Interviewer: This site on the ferredoxin-type protein NapF, from Rhodobacterales, is mostly loops, rich in proline and glycine, with scattered hydrophobic and charged side chains. How does a helical minibinder grip such a surface?

The target is: MTLTRRHLLGGRVEPPPPPPLPRPPWMAEPSACTFCGLCARACPEGIVTTGGLPAIEFHAACTFCGACAEACPEPVFDRGLPPFRHRVLLGEGCLPRLGVTCGSCADICPEAAIRLRPRLGGPPLPALDAAACTGCGACLAACPGDAILILPAEEPPRHG

The starting binder is: QLREILEEHGLPPNSPEGQREFAREIARNRPRLREMLRRHFPYPEYLVDLTRSLKRVLERQRDVLGDDYEDVMRDLEELEREAERELREYRRRQ

Predicted starting complex, target first:
Amino acid sequence: MTLTRRHLLGGRVEPPPPPPLPRPPWMAEPSACTFCGLCARACPEGIVTTGGLPAIEFHAACTFCGACAEACPEPVFDRGLPPFRHRVLLGEGCLPRLGVTCGSCADICPEAAIRLRPRLGGPPLPALDAAACTGCGACLAACPGDAILILPAEEPPRHG
Amino acid sequence: QLREILEEHGLPPNSPEGQREFAREIARNRPRLREMLRRHFPYPEYLVDLTRSLKRVLERQRDVLGDDYEDVMRDLEELEREAERELREYRRRQ
């Protein structure tokens, strides 16, 4: 085994790009998007962004108000579908995993989808009930360790 | 980067001037457009949707793109087909 830093030949090793940001709620046909940005301007929480296909940065929760879908002049959104298909993952930077008591995500979750599970040898760990989760992002906005991730439904966690 | 290009033009470009400048920036980046898109958007489903959306937008800008139009559209079509193949292979392995 080369303890090696792996071949640095071919230049510097760049980290893989992060996964795509999650879609706005009810976005069913992204390929119809014309990059007009009306959905972003319509969002009262200011979480819908542009710079590619419309996306969300969860610095606040989605309130499911529908303003983004109503503003879009193209057949991009379908309010008849579930709002989100993305998955929420509680990640490695979670403060309880590092020995620090925290329950912010459980406290803020409007669906009570995150519960603290007692364990031996450390503070209780948060555990997510995916069936109860709406994907609203309140927990991401509240996490002091920035440990919560949103993964697209099309990238299963089989590799890691 | 394409993301920066989109943001710099203040998307959405609700004005005819904005639409024209968007198309010019895409054409200006044509020699590297495919590589930029693959490097920054490697996820196949996203890339399929993005390329289709870009094709739709740029089809309306044929006059502005001029001599670059056919090359831009060809590059996007090739990339779309590659991304579609990758997406199908990914789904077969689930």

Designer: It can pack against side chains, hydrogen-bond to exposed backbone and pair charges. All structures and binding changes here are computed by a model, not measured. Each trial is compared with the parent sequence, the best design so far.

Interviewer: What do the mutations E45N, L50I, V57I and Q94E do?

Designer: Predicted affinity decreases sharply. In the parent's third helix, E45 forms salt bridges with target R23 and R85, while L50 and V57 pack around target F35. The variant has no reliable placement, so lost charge pairing and poorly fitting isoleucines are only possible causes.

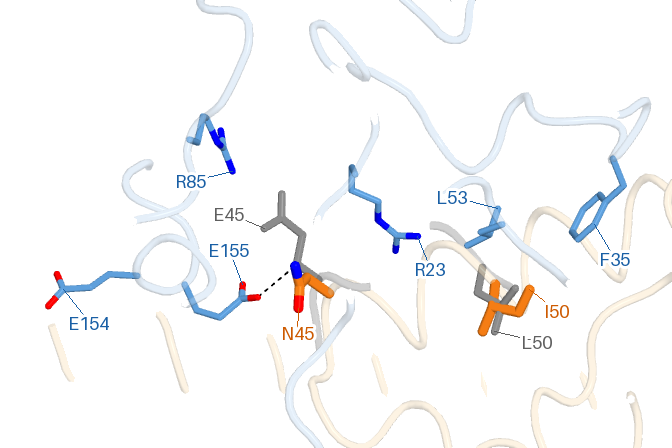
E45N and L50I are shown with target R23, F35, L53 and R85, with old side chains gray, new ones orange and target residues blue. Throughout, dashed lines are the polar contacts of just the one model drawn; some don't hold up in repeat predictions, and the text doesn't count them.

Interviewer: And H40N, Y43F, E45D and L50F?

Designer: They are expected to reduce affinity. The binder shifts, with F43 adding target P19 to its contacts and F50 adding target G52. But D45 loses the salt bridges that glutamate makes, perhaps because its shorter side chain cannot reach, and the extra packing apparently does not compensate.

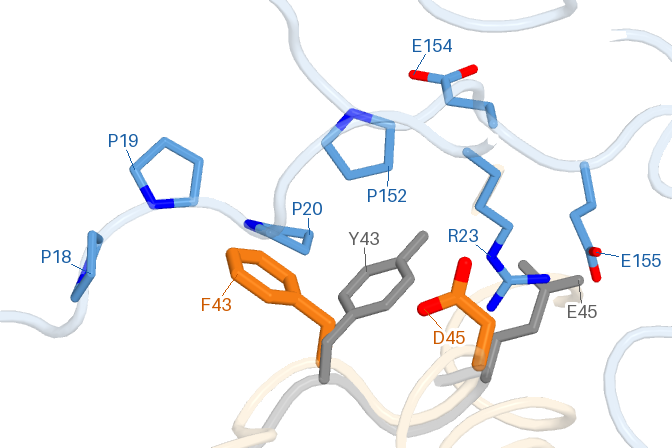
Y43F and E45D appear with target P19, P20 and R23.

Interviewer: How does the trial of P12T and L50T fare?

Designer: The pair is expected to hurt. The parent's loop residue P12 and helical L50 both rest against target F35, whereas the more polar threonines only graze the target. The binder moves, bringing P13 and F22 onto that ring but pulling Y46 off target L53.

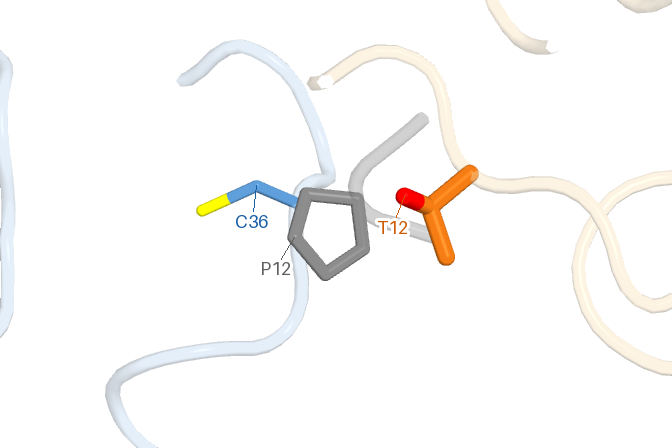
P12T is shown near target C36, with the old binder laid onto the new pose.

Interviewer: What about L11V, L54A, R60Y and Y90W?

Designer: Predicted affinity decreases greatly. In a shifted pose, V11 and Y60 lose their predecessors' faint contacts with the loop around target F35, and W90 merely brushes target P152. A54 still meets target F35, though its methyl group probably covers less of the ring than leucine does.

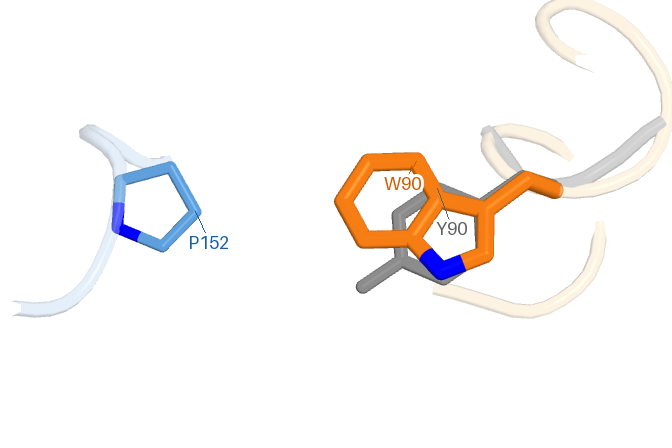
Y90W is shown near target P152, with the old binder laid onto the new pose.

Interviewer: What follows from P13W, Y46E, D49E and S53V?

Designer: They are expected to reduce affinity severely, and no dependable pose emerges. In the parent, S53 nestles against target S31 and F35 and hydrogen-bonds to the backbone of target C33, a bond valine's side chain cannot make. Y46's backbone bond to target L53 and D49's salt bridge with target R23 are also at stake.

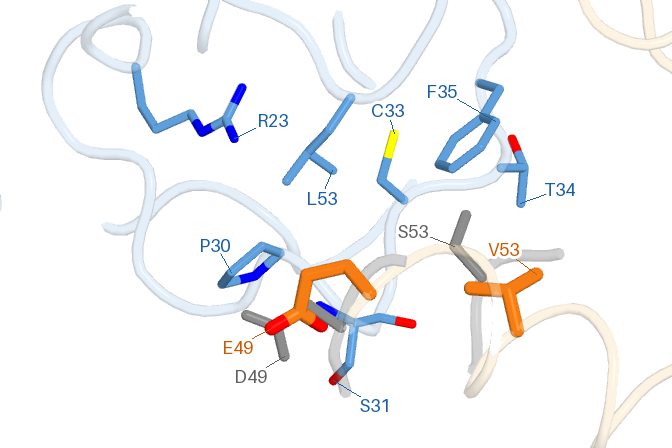
S53V and D49E appear with target R23, S31, C33 and F35.

Interviewer: And L11Q, P13S, Y46E and D67S?

Designer: Predicted affinity increases, and this becomes the parent sequence. Q11, in the first helix, hydrogen-bonds to target T50, where leucine only skims target F35 and C36. S13 makes little contact and S67 nothing steady. E46 gives up tyrosine's hold on target L53, and E45 loses its salt bridges. In exchange, the shifted binder sets F22 against target F35 and pairs R56 and R60 with target E74, which may outweigh those losses.

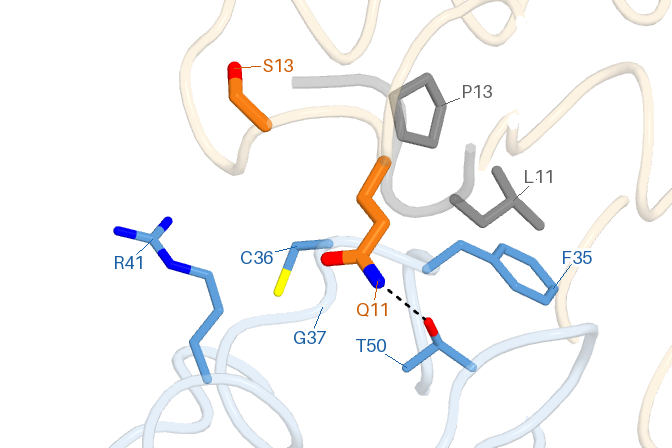
L11Q and P13S appear with target F35, C36 and T50.

Interviewer: What do E46Y, L50H, S53T and R91Y do?

Designer: They are expected to hurt badly, leaving the binding mode uncertain. Histidine brings polarity to where L50 meets hydrophobic target F35 and L53, and tyrosine cannot keep R91's salt bridge with target E155. Threonine retains the hydroxyl of S53, but its added methyl may crowd the site.

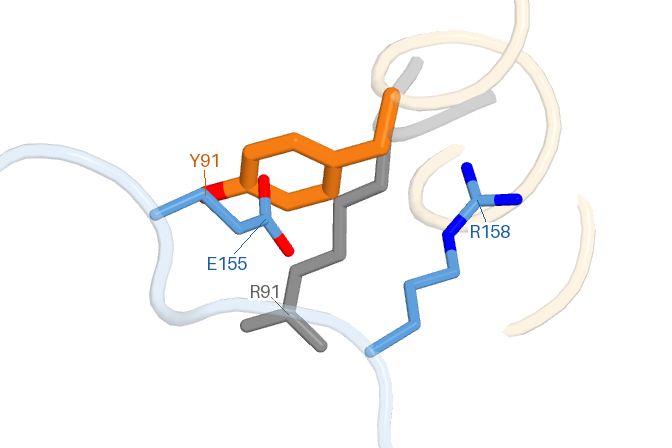
R91Y appears with target E155 and R158, with the variant laid onto the parent's pose.

Interviewer: How about R3E, P12D, N14E and R93D?

Designer: Predicted affinity decreases steeply. E14 gains a salt bridge with target R41, but D12 abandons proline's packing on target F35. As the binder moves, F22 also leaves that ring and R56 parts from target E74. The new charge pair seems a poor trade for these.

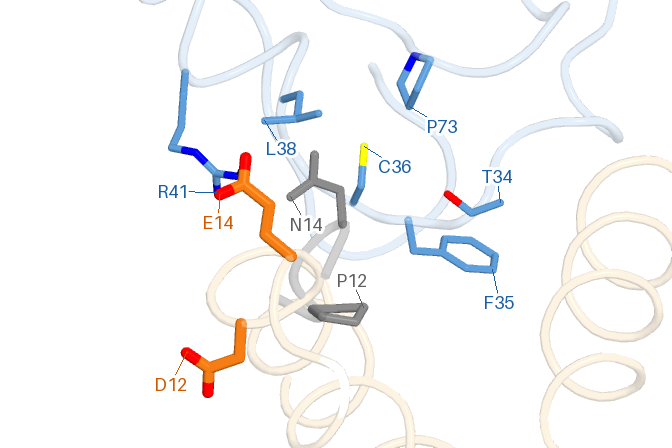
N14E and P12D are drawn with target F35, L38 and R41.

Interviewer: And P12A with F22V?

Designer: These are expected to reduce affinity greatly. P12 and the second helix's F22 both lie against target F35, and neither smaller replacement keeps a steady contact. L6 reaches the ring, but the salt bridges to target E74 disappear. Side-chain bulk here may help position the wider interface.

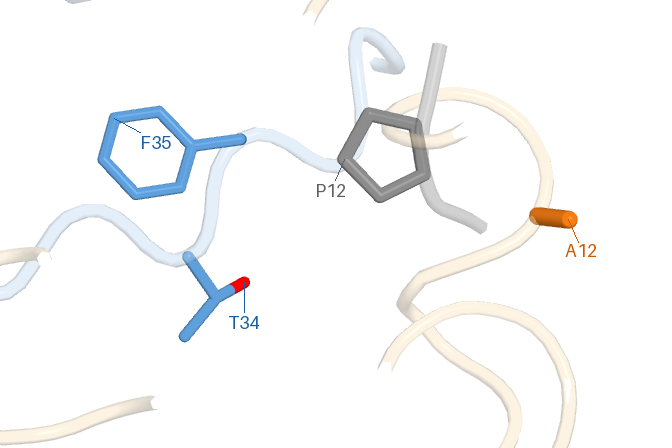
P12A is drawn with target T34 and F35.

Interviewer: What happens with Q19E, S53N, L54Y and R93L?

Designer: Predicted affinity decreases sharply, and the model cannot place the binder with confidence. The parent's Q19 hydrogen-bonds to the backbone of target T34, and glutamate lacks its amide donor. The mutations at S53 and L54 both add bulk beside target F35, where room may be limited.

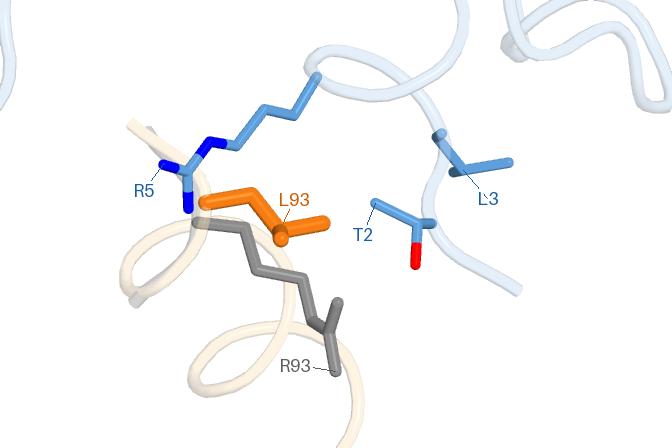
R93L appears with target T2, L3 and R5, with the variant laid onto the parent's pose.

Interviewer: What of F41N, S53R, V57Y and R92Q?

Designer: This set is expected to hurt greatly, again without a trustworthy pose. In the parent, F41 lies on target G52, and V57 on target T34 and F35. Asparagine removes an aromatic face suited to glycine's exposed backbone, while R53 and Y57 may be too large for the helix to approach closely.

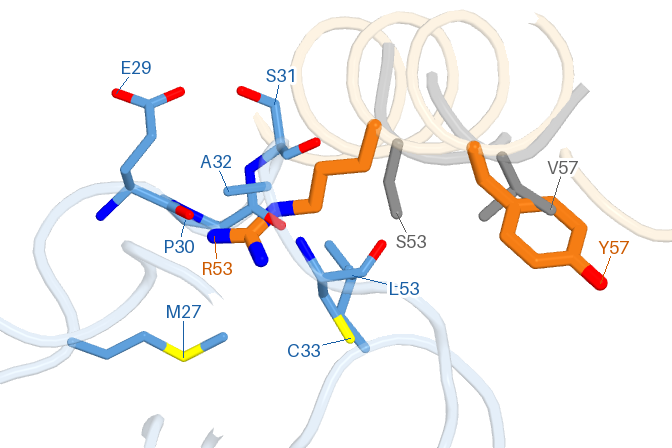
S53R and V57Y appear with target S31, A32 and C33, with the variant laid onto the parent's pose.

Interviewer: And F22Y, F41W, Y43F and R92L?

Designer: Predicted affinity decreases. Y22 and W41 keep the packing on target F35 and G52 respectively, and F43 reaches target P17 as well as P20. Binder E45 now sits near target E155, a possible repulsion, but otherwise the contacts do not explain the decline.

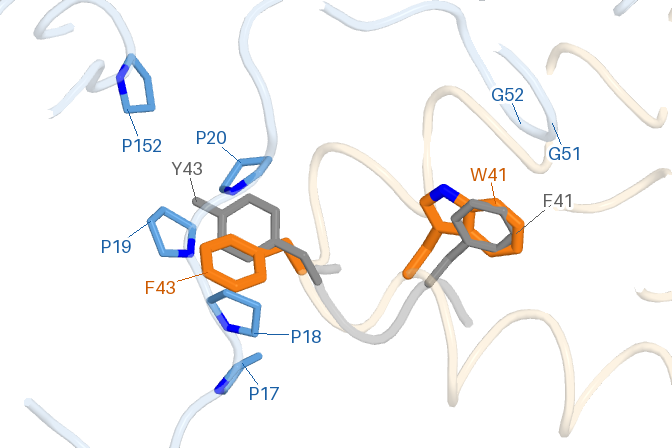
Y43F and F41W are shown with target P17, P20 and G52.

Interviewer: How do Q11D, N14A, Q19R and L50I fare?

Designer: They are expected to reduce affinity severely. Each alters a contact in the parent: Q11 bonds to target T50, N14 rests on target C36 and L38, Q19 bonds to target T34, and L50 meets target F35 and L53. With no credible pose, the cause stays open, though aspartate may be too short to replace glutamine.

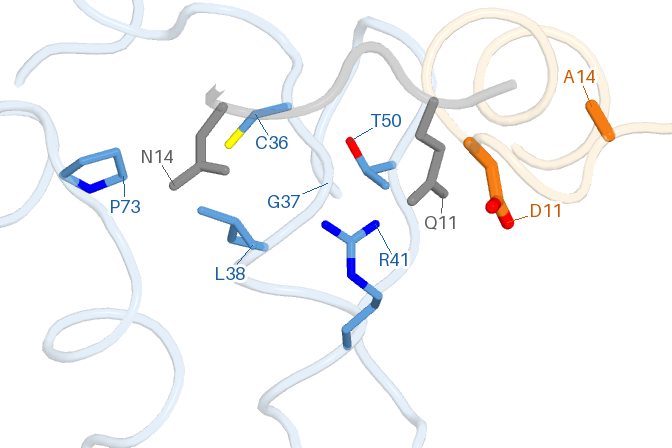
Q11D and N14A are shown with target C36, L38 and T50.

Interviewer: What about F22W, S53Q, Y90E and R92S?

Designer: Predicted affinity decreases greatly, and the placement is unresolved. Y90 and R92 have no lasting target contact in the parent, so suspicion falls on enlarging F22 and S53, which both adjoin target F35. Glutamine may also be too long to reproduce serine's backbone bond.

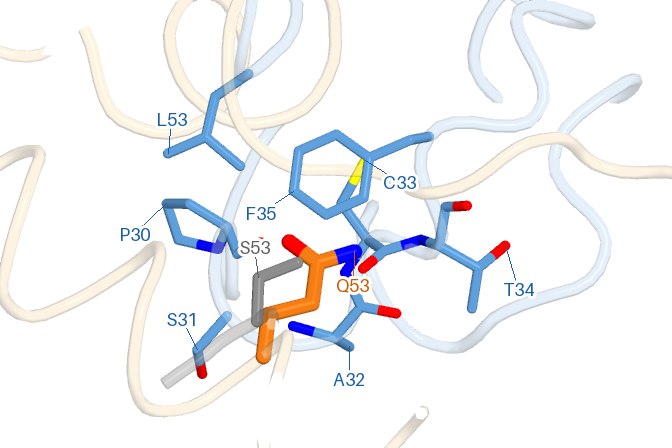
S53Q appears with target S31, C33 and F35, with the variant laid onto the parent's pose.

Interviewer: And P12T, L50T, T51I and E86L?

Designer: They are expected to enhance affinity, and all four enter the parent sequence. T12 leaves target F35, but T50 stays against it and L6 joins in, while L6 and E7 settle on target G51. Losses include Q19's backbone bond and D49's salt bridge with target R23. The same threonines are expected to hurt in the starting binder, so the difference may lie in the altered parent or in I51 and L86, although neither steadily touches the target.

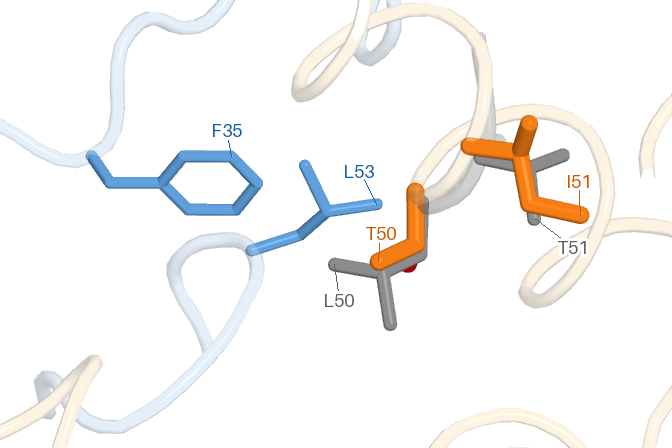
L50T and T51I are drawn with target F35 and L53.

Interviewer: What do R3N, E7S, Q11E and D49Y do?

Designer: Predicted affinity decreases. In the first helix, R3 and E7 lie against target G51, which the shorter N3 and S7 hardly reach. That loss may matter more than E11's new backbone hydrogen bond with target R41. Y49 simply keeps aspartate's contact with target P30.

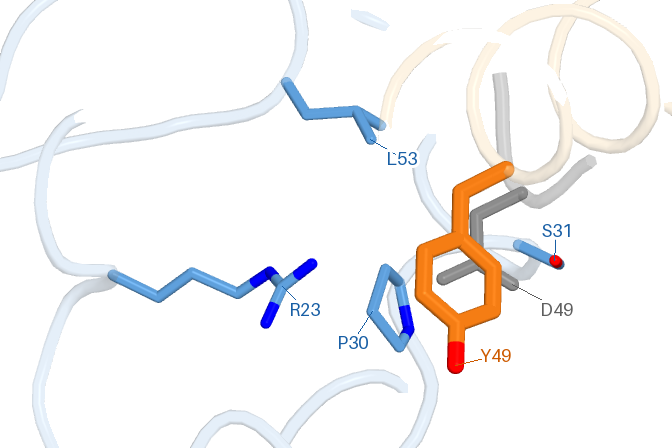
D49Y is drawn with target R23, P30 and S31.

Interviewer: How about E7N and H40D?

Designer: The pair is expected to help, and both carry forward. N7 trades glutamate's packing on target G51 for a hydrogen bond to target T50, whose hydroxyl suits an amide. T12 gains a backbone bond with target R41, while H9 loses its bond to target T34. Binder position 40 has no steady contact either way, so N7 is the likelier contributor, though it is not tested alone.

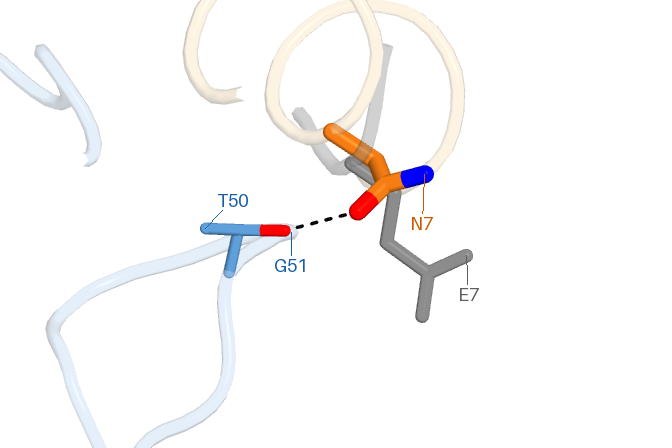
E7N is shown with target T50 and G51.

Interviewer: And N14D, F22L, R56N and R60Q?

Designer: Predicted affinity decreases sharply, with no convincing pose. In the parent, N14 meets target C36, F22 target F35, and R56 target A32. Leucine removes the ring-to-ring contact, and neutral glutamine cannot keep R60's salt bridge with target E74, so either could contribute.

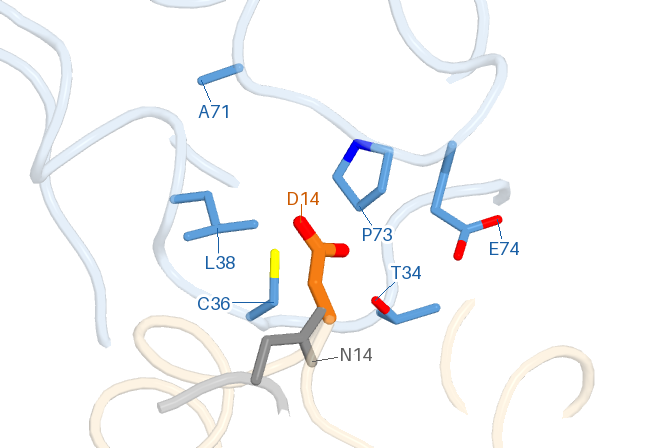
N14D appears with target C36, L38 and E74, with the variant laid onto the parent's pose.

Interviewer: Which design is best overall?

Designer: The one carrying E7N, L11Q, P12T, P13S, H40D, Y46E, L50T, T51I, D67S and E86L, with predicted affinity far above the start: QLREILNEHGQTSNSPEGQREFAREIARNRPRLREMLRRDFPYPEELVDTIRSLKRVLERQRDVLGSDYEDVMRDLEELEREAERLLREYRRRQ

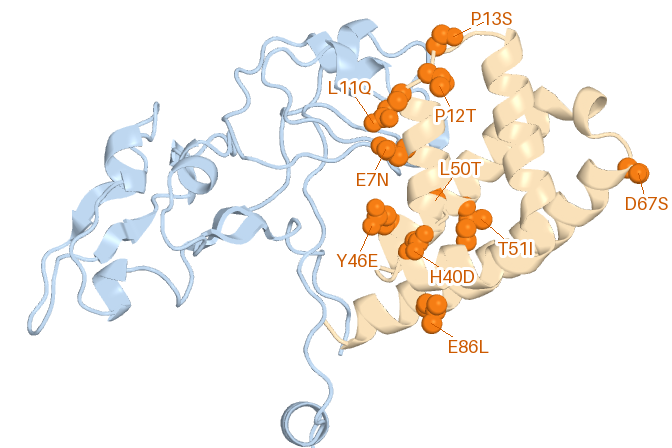
The final complex shows the target in pale blue and the binder in pale orange, with side chains that differ from the start as orange spheres.

Interviewer: What does this target want from a binder?

Designer: The predictions favor a largely hydrophobic enclosure for target F35, built from binder L6, H9, F22, L54 and V57. Beside it they favor small, polar S53, bonded to the backbone of target C33. Every trial replacing S53 or F22 lowers predicted affinity, though always alongside other mutations.

Around that center, they favor long or aromatic side chains, R3 and F41, over target G51 and G52, and Y43 along the target's prolines. Polar anchors come from the N7 amide at target T50, the backbone of G10 and T12 at target R41, and positive R60 at target E74.

They argue against enlarging S53, shrinking F22 or L54, and trading away packing on target F35 for a peripheral salt bridge.